# Designing a nanobody against holo-[acyl-carrier-protein] synthase

The target is bacterial holo-[acyl-carrier-protein] synthase.

Target sequence: MGIDHCEVERVARTLERFGERFLRRVFTEEEVRYCLRFSSPAERLAARFAAKEATAKALGTGLSHGVGWKMIEVRREKGKEPRLYLSGRAAVIACERGIMRWHLAITHAGGLATAIVIGEGGWNSGSEREPAAKSEEEPTAGS

Starting nanobody, numbered sequentially along the chain: EVQLVESGGGVVQPGGSLRLSCVASRIQSSTSFIAWYRQTPGNQRDWLATIFRSQTAYYADSVKGRFTVSRDNAKNTVYLQMNSLRPEDTALYYCRDGTSKYWGQGTLVTVSS

Structure prediction before any mutation:
Amino acid sequence: MGIDHCEVERVARTLERFGERFLRRVFTEEEVRYCLRFSSPAERLAARFAAKEATAKALGTGLSHGVGWKMIEVRREKGKEPRLYLSGRAAVIACERGIMRWHLAITHAGGLATAIVIGEGGWNSGSEREPAAKSEEEPTAGS
Amino acid sequence: EVQLVESGGGVVQPGGSLRLSCVASRIQSSTSFIAWYRQTPGNQRDWLATIFRSQTAYYADSVKGRFTVSRDNAKNTVYLQMNSLRPEDTALYYCRDGTSKYWGQGTLVTVSS
């Protein structure tokens, strides 16, 4: 699991200073096109920034060890919840950790964007119950 | 506080062309990006295009290929060239600085036979 915050004003100032260079370095084309649809793109960009940071924490790598910003993509269809899509090194690490499904929640209020990320899985084989920690403690019918 | 003023709207026949202008009320090239929107009665404003100081531009799918945004940084002016206009392009058109929360009065475009 990972959680992170991002100040909307910081993203707005970075956009002002670096323009599309910042966008191209951190966000996918799809993320940029989506956020530019809104009157305050900095809010939605800050939320995606926080989601990328939170996902990197959930992977245990941070945005390092070959895990790049664009390898963690937030996609959202109109009227639907946001979803995570991983690629490249980020996807490989998720697979190695047995993460099969991602859950994402985003909010932005009071000049702050917050993202919570949960990686579901960790038991690719034999997981038919509610695992807590070690699988060998819950081999029989569980709760 | 920088305000952008839209102009160049008018009445045009289907298939026609029109160029809108977006001019800063004061001389300054203050923002990294400026965006065009439009609004029909009873609907929310729809994003059309965004242009950066670098001239890089992004377009909504609904207008890609028909509309072109361009920017003259020396004049603090952004243009929206609208070609192959259709009746459904009839709307009030706005430009906005990407960091501003304010909307101008807009410029009306009417496409009718």

All structures and outcomes here come from computational prediction, and real binding may differ.

## S54Y and Y58H

The first candidate changes two CDR2 residues. The binder's S54 hydrogen-bonds to target E20, while its Y58 rests against target E29, V32 and L36.

Predicted binding is much weaker than for the starting design, which is retained. The candidate has no reliable docked position. Tyrosine may be too bulky for the serine's place, and histidine offers less nonpolar surface to V32 and L36, but either mutation could be responsible.

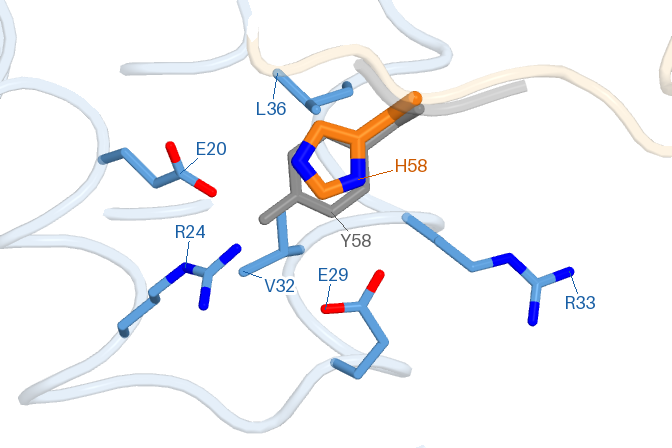
Y58H near target E29, V32 and L36, with the old side chain gray, the new one orange and target residues blue. Throughout, dashed lines are the polar contacts of just the one model drawn; the text counts only contacts that most of the models share.

## F33L and Y58F

In CDR1, the binder's F33 lies against target L15 and P41. It becomes leucine, while Y58, beside target E29, V32 and L36, loses its hydroxyl.

Predicted affinity is about the same, so the starting design stays. L33 reaches L15 but not P41, and F58 touches V32, R33 and L36. The binder's Y37 gains a hydrogen bond to the backbone of target F38, and both Y37 and W103 meet target S39. The replacements remain hydrophobic, which probably explains the tolerance, although gains and losses could be cancelling.

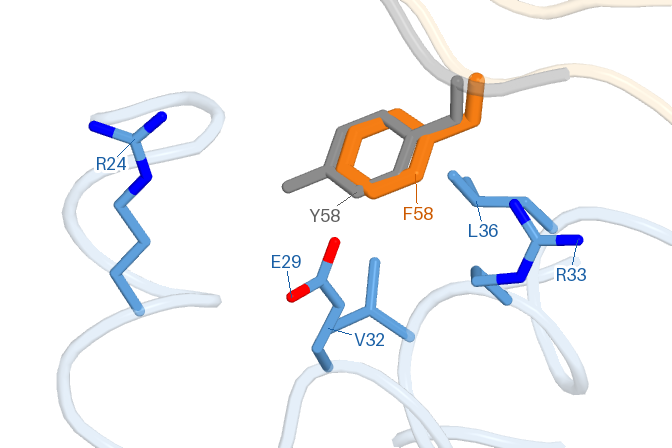
Y58F beside target V32, R33 and L36.

## F33G

This mutation removes the binder side chain that covers target L15 and P41.

The candidate is predicted to bind worse and is set aside. Glycine makes no lasting contact, and a new hydrogen bond from binder T31 to the backbone of target E16 does not compensate. The likely cost is lost hydrophobic packing, perhaps along with a floppier backbone.

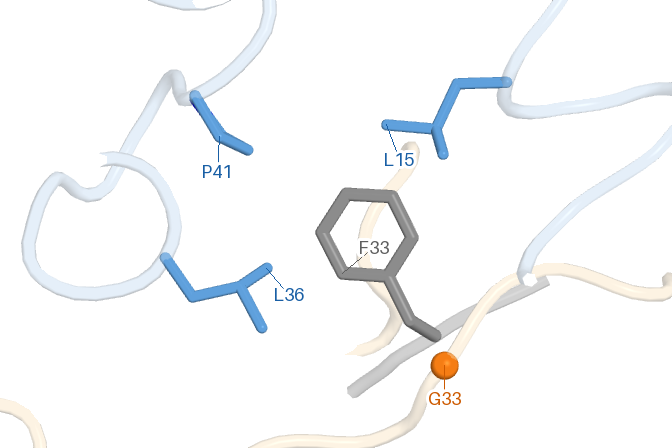
F33G with target L15, L36 and P41.

## Y58N, Y59F and R96T

Binder Y58 contacts target E29, V32 and L36, and the backbone of Y59 hydrogen-bonds to target R33. In CDR3, R96 touches target S39 and bonds to its backbone.

With all three replaced, predicted affinity is far lower and the starting design remains ahead. The complex cannot be placed with confidence. Phenylalanine could still make the backbone bond, so suspicion falls more on the lost ring at 58 or the shortened side chain at 96, though neither is isolated here.

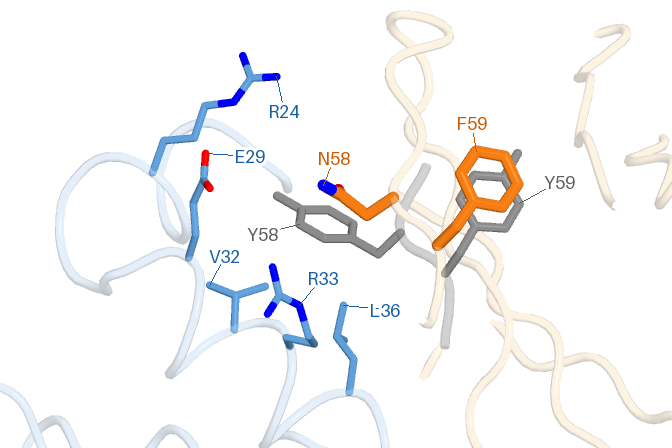
Y58N and Y59F near target V32, R33 and L36.

## S32R and F52Y

The binder's S32 only grazes target L15, E16 and G19. Its F52, in CDR2, sits against target G19, E20 and L23.

This pair is predicted to bind much more weakly and is dropped. No convincing binding arrangement emerges. Both mutations add bulk near the same stretch of target, so a long arginine might not fit, or the tyrosine hydroxyl might be buried without a partner.

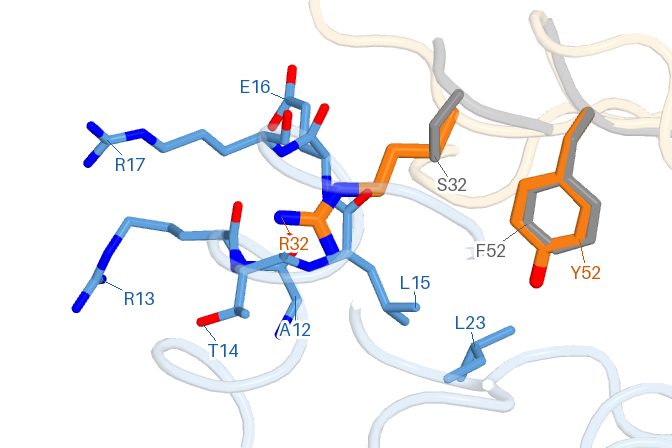
F52Y and S32R, overlaid on the earlier design's pose, near target L15, E16, R17 and L23.

## Y58R

Here binder Y58, which touches target E29, V32 and L36, changes on its own.

Predicted binding is far weaker, and the tyrosine stays. Again the docking is uncertain. Although target E29 could in principle pair with arginine, V32 and L36 are nonpolar and R33 is positive. Taken with the histidine, asparagine and phenylalanine candidates, this suggests that the site prefers a large, mostly hydrophobic ring.

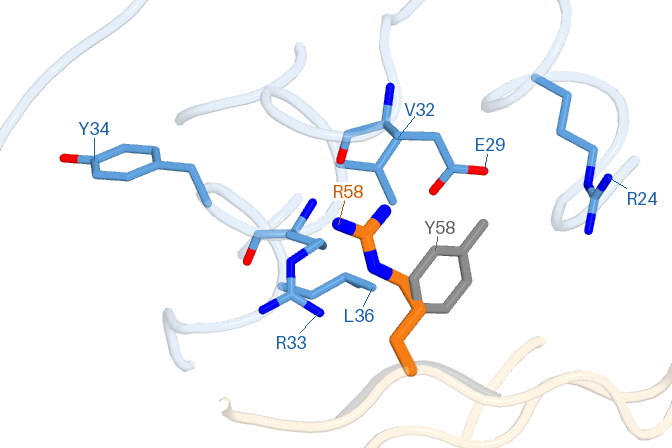
Y58R, overlaid on the earlier design's pose, near target E29, V32, R33 and L36.

## G98S and T99I

Both mutations fall in CDR3. The binder's G98 brushes target S39 and P41, and T99 has no consistent contact.

The candidate is predicted to bind more tightly and becomes the best design so far. S98 hydrogen-bonds to target E16, I99 leans against it, and the backbone of binder S32 also bonds to it. Meanwhile, binder R96 loses its hold on target S39.

Glutamate offers both a carboxylate that accepts hydrogen bonds and a short nonpolar stem. A hydroxyl beside a hydrophobic side chain plausibly suits both parts, though the two mutations cannot be credited separately.

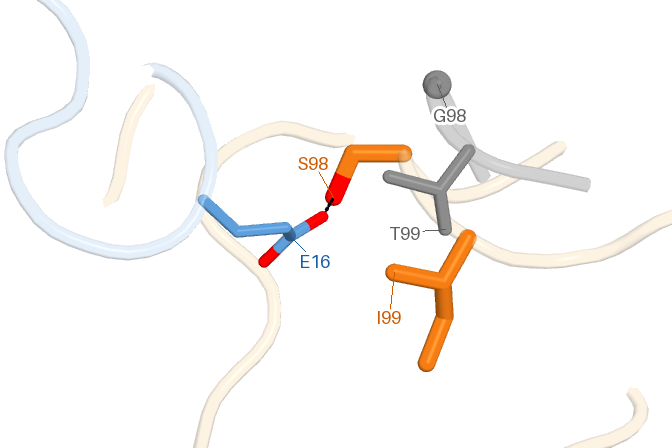
G98S and T99I beside target E16.

## S29R

The binder's S29, in CDR1, has no regular contact with the target.

With arginine there, predicted affinity is higher, and S29R joins G98S and T99I in the best design so far. R29 makes no persistent contact either, but binder R53 now forms a salt bridge with target E16. The effect seems indirect, perhaps through loop positioning or overall charge, and the contacts do not reveal how it arises.

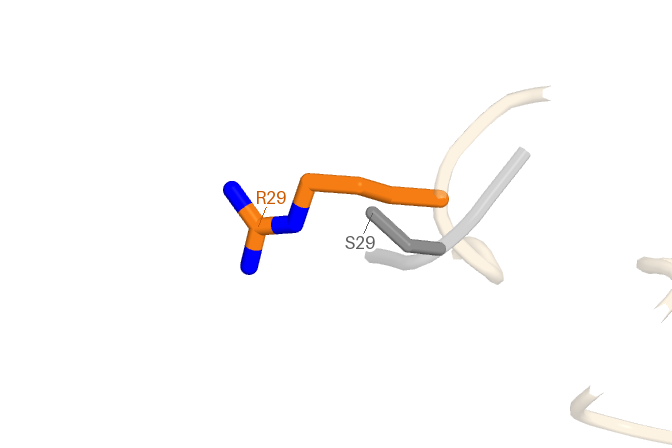
S29R, with no target residue close enough to be drawn.

## T31L

In the best design so far, binder T31 only just reaches target E16.

The leucine candidate is predicted to bind more weakly, so threonine is kept. L31 has no stable contact with the target. Losing so light a touch hardly explains the result, but a small polar residue may suit this loop better than a larger hydrophobic one.

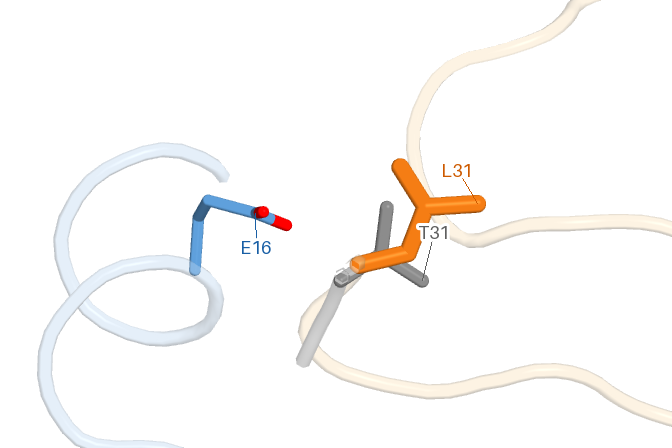
T31L near target E16.

## R53P, S54D and K101R

Binder R53 forms the salt bridge with target E16, and S54 hydrogen-bonds to target E20. K101, in CDR3, has no settled contact.

This candidate is predicted to bind far worse, and none of its mutations is carried forward. P53 loses the salt bridge and merely skims E20. D54 pairs with target R24 but puts a negative charge next to E20, while R101 remains unengaged. Binder S32 also loses its contacts with target L15 and E16, despite gains by binder T31, F33 and Y58.

Charge probably matters, since CDR2 gives up a positive group and takes on a negative one while facing two glutamates. Proline may also distort the loop.

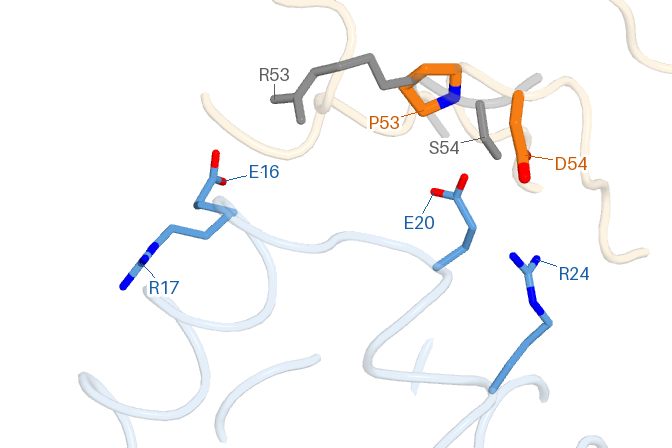
S54D and R53P near target E16, E20 and R24.

## Q28T, S32A and T56V

The binder's Q28 makes no sustained contact. S32 hydrogen-bonds to the backbone of target L15, touches E16 and bonds to E16 through its own backbone. T56, in CDR2, lies against target E20.

Predicted binding is stronger, and all three mutations enter the best design so far. T28 stays out of contact, A32 keeps both interactions with E16 while giving up the L15 bond, and V56 still rests on E20. Alanine and valine each shed a hydroxyl without adding bulk, which may make them easier to bury. Which mutation supplies the gain is unresolved.

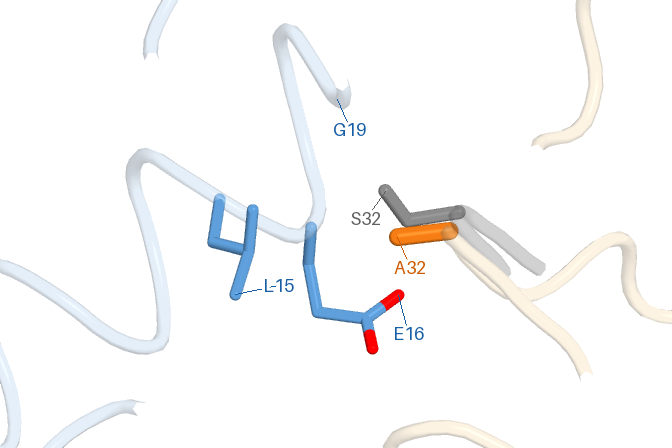
S32A beside target L15, E16 and G19.

## F33G in the updated design

Binder F33 still covers target L15 and P41 when it is again replaced with glycine.

Predicted affinity is lower than for the best design so far, so F33 remains. G33 is out of contact, and binder A32 and S98 lose their hydrogen bonds to target E16. Binder T31 forms new ones to the backbone of target E16 and R17, without making up the difference. The ring may therefore both pack against the target and position the surrounding loops.

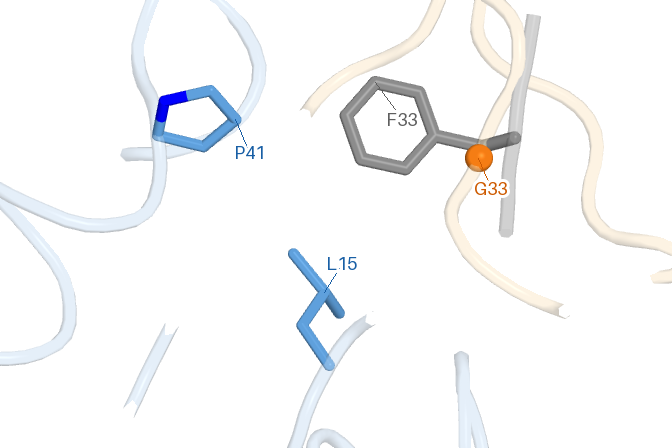
F33G with target L15 and P41.

## S30P

The binder's S30, in CDR1, does not consistently touch the target.

Proline leaves predicted binding essentially unchanged and is not adopted. P30 is likewise away from the interface, and the loop apparently accommodates its restricted backbone.

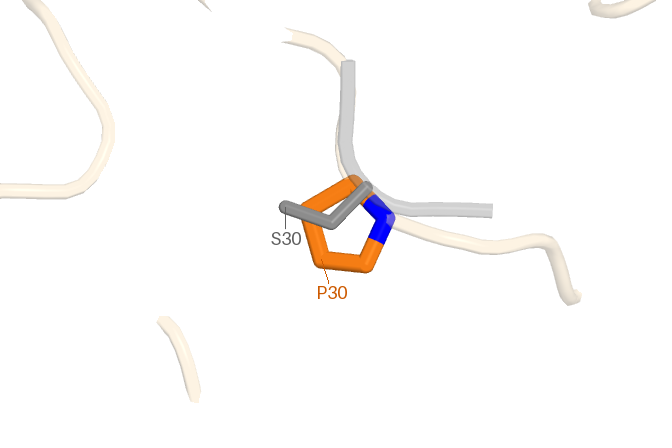
S30P, with no target residue near enough to show.

## S30P and F33G

This candidate combines proline at the non-contacting binder position 30 with removal of the F33 ring from target L15 and P41.

It is predicted to bind much more weakly than the best design so far and is discarded. P30 just grazes target E16, and G33 has no lasting contact. Binder A32 and S98 lose their bonds to E16, and Y37 leaves target S39, although binder R96 bonds to the S39 backbone.

The drop exceeds that for F33G alone. Proline may be tolerable only while a hydrophobic residue at 33 anchors the loop.

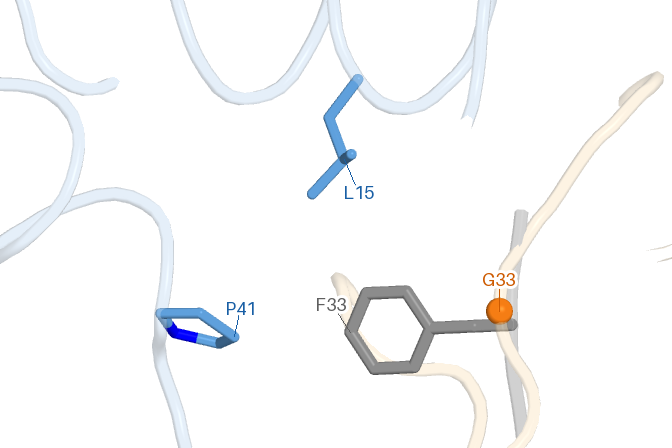
F33G in the double mutant, with target L15 and P41.

## Q55G

The binder's Q55 lies in CDR2 between residues that meet target E20, but has no steady contact itself.

The candidate is predicted to bind about as well as the best design so far, and glutamine is retained. G55 makes no regular contact either, suggesting that this side chain contributes little.

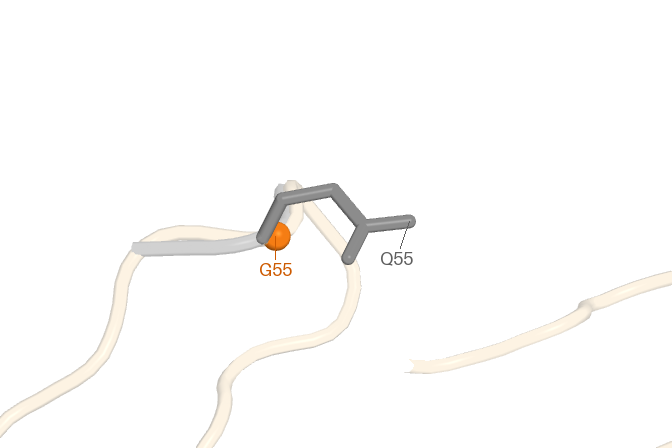
Q55G, with no target residue within drawing range.

## The final design and what the target favors

The best design overall carries Q28T, S29R, S32A, T56V, G98S and T99I. It is predicted to bind far more tightly than the starting nanobody, with a confidently modelled interface.

Final sequence: EVQLVESGGGVVQPGGSLRLSCVASRITRSTAFIAWYRQTPGNQRDWLATIFRSQVAYYADSVKGRFTVSRDNAKNTVYLQMNSLRPEDTALYYCRDSISKYWGQGTLVTVSS

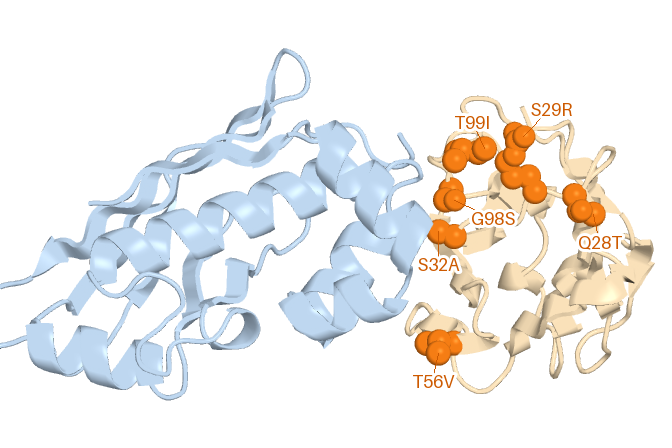
The final complex, with the target pale blue, the binder pale orange and side chains that differ from the start as orange spheres.

The predictions favor hydrophobic cover for the target's nonpolar patches. Binder position 33 needs a substantial side chain over target L15 and P41, with phenylalanine retained and leucine apparently tolerated. Position 58 suits tyrosine or phenylalanine against target V32 and L36. Binder F52 covers target G19, E20, L23 and L36, while W47 and T50, never varied, also pack against L36.

The target's glutamates favor hydrogen-bond donors and positive charge, with nonpolar groups alongside. E16 is met by binder R53, S98, I99 and a small residue at 32, and E20 by S54 and V56. Elsewhere, binder D61 and the Y59 backbone hold target R33, while Y37, R96 and W103 surround target S39.

The predictions argue against glycine at binder position 33, arginine at 58 and leucine at 31. Less certainly, because these mutations came in groups, they also disfavor small polar residues at 58, added bulk at 32, 52 or 54, and trading R53 and S54 for proline and aspartate beside the target's glutamates.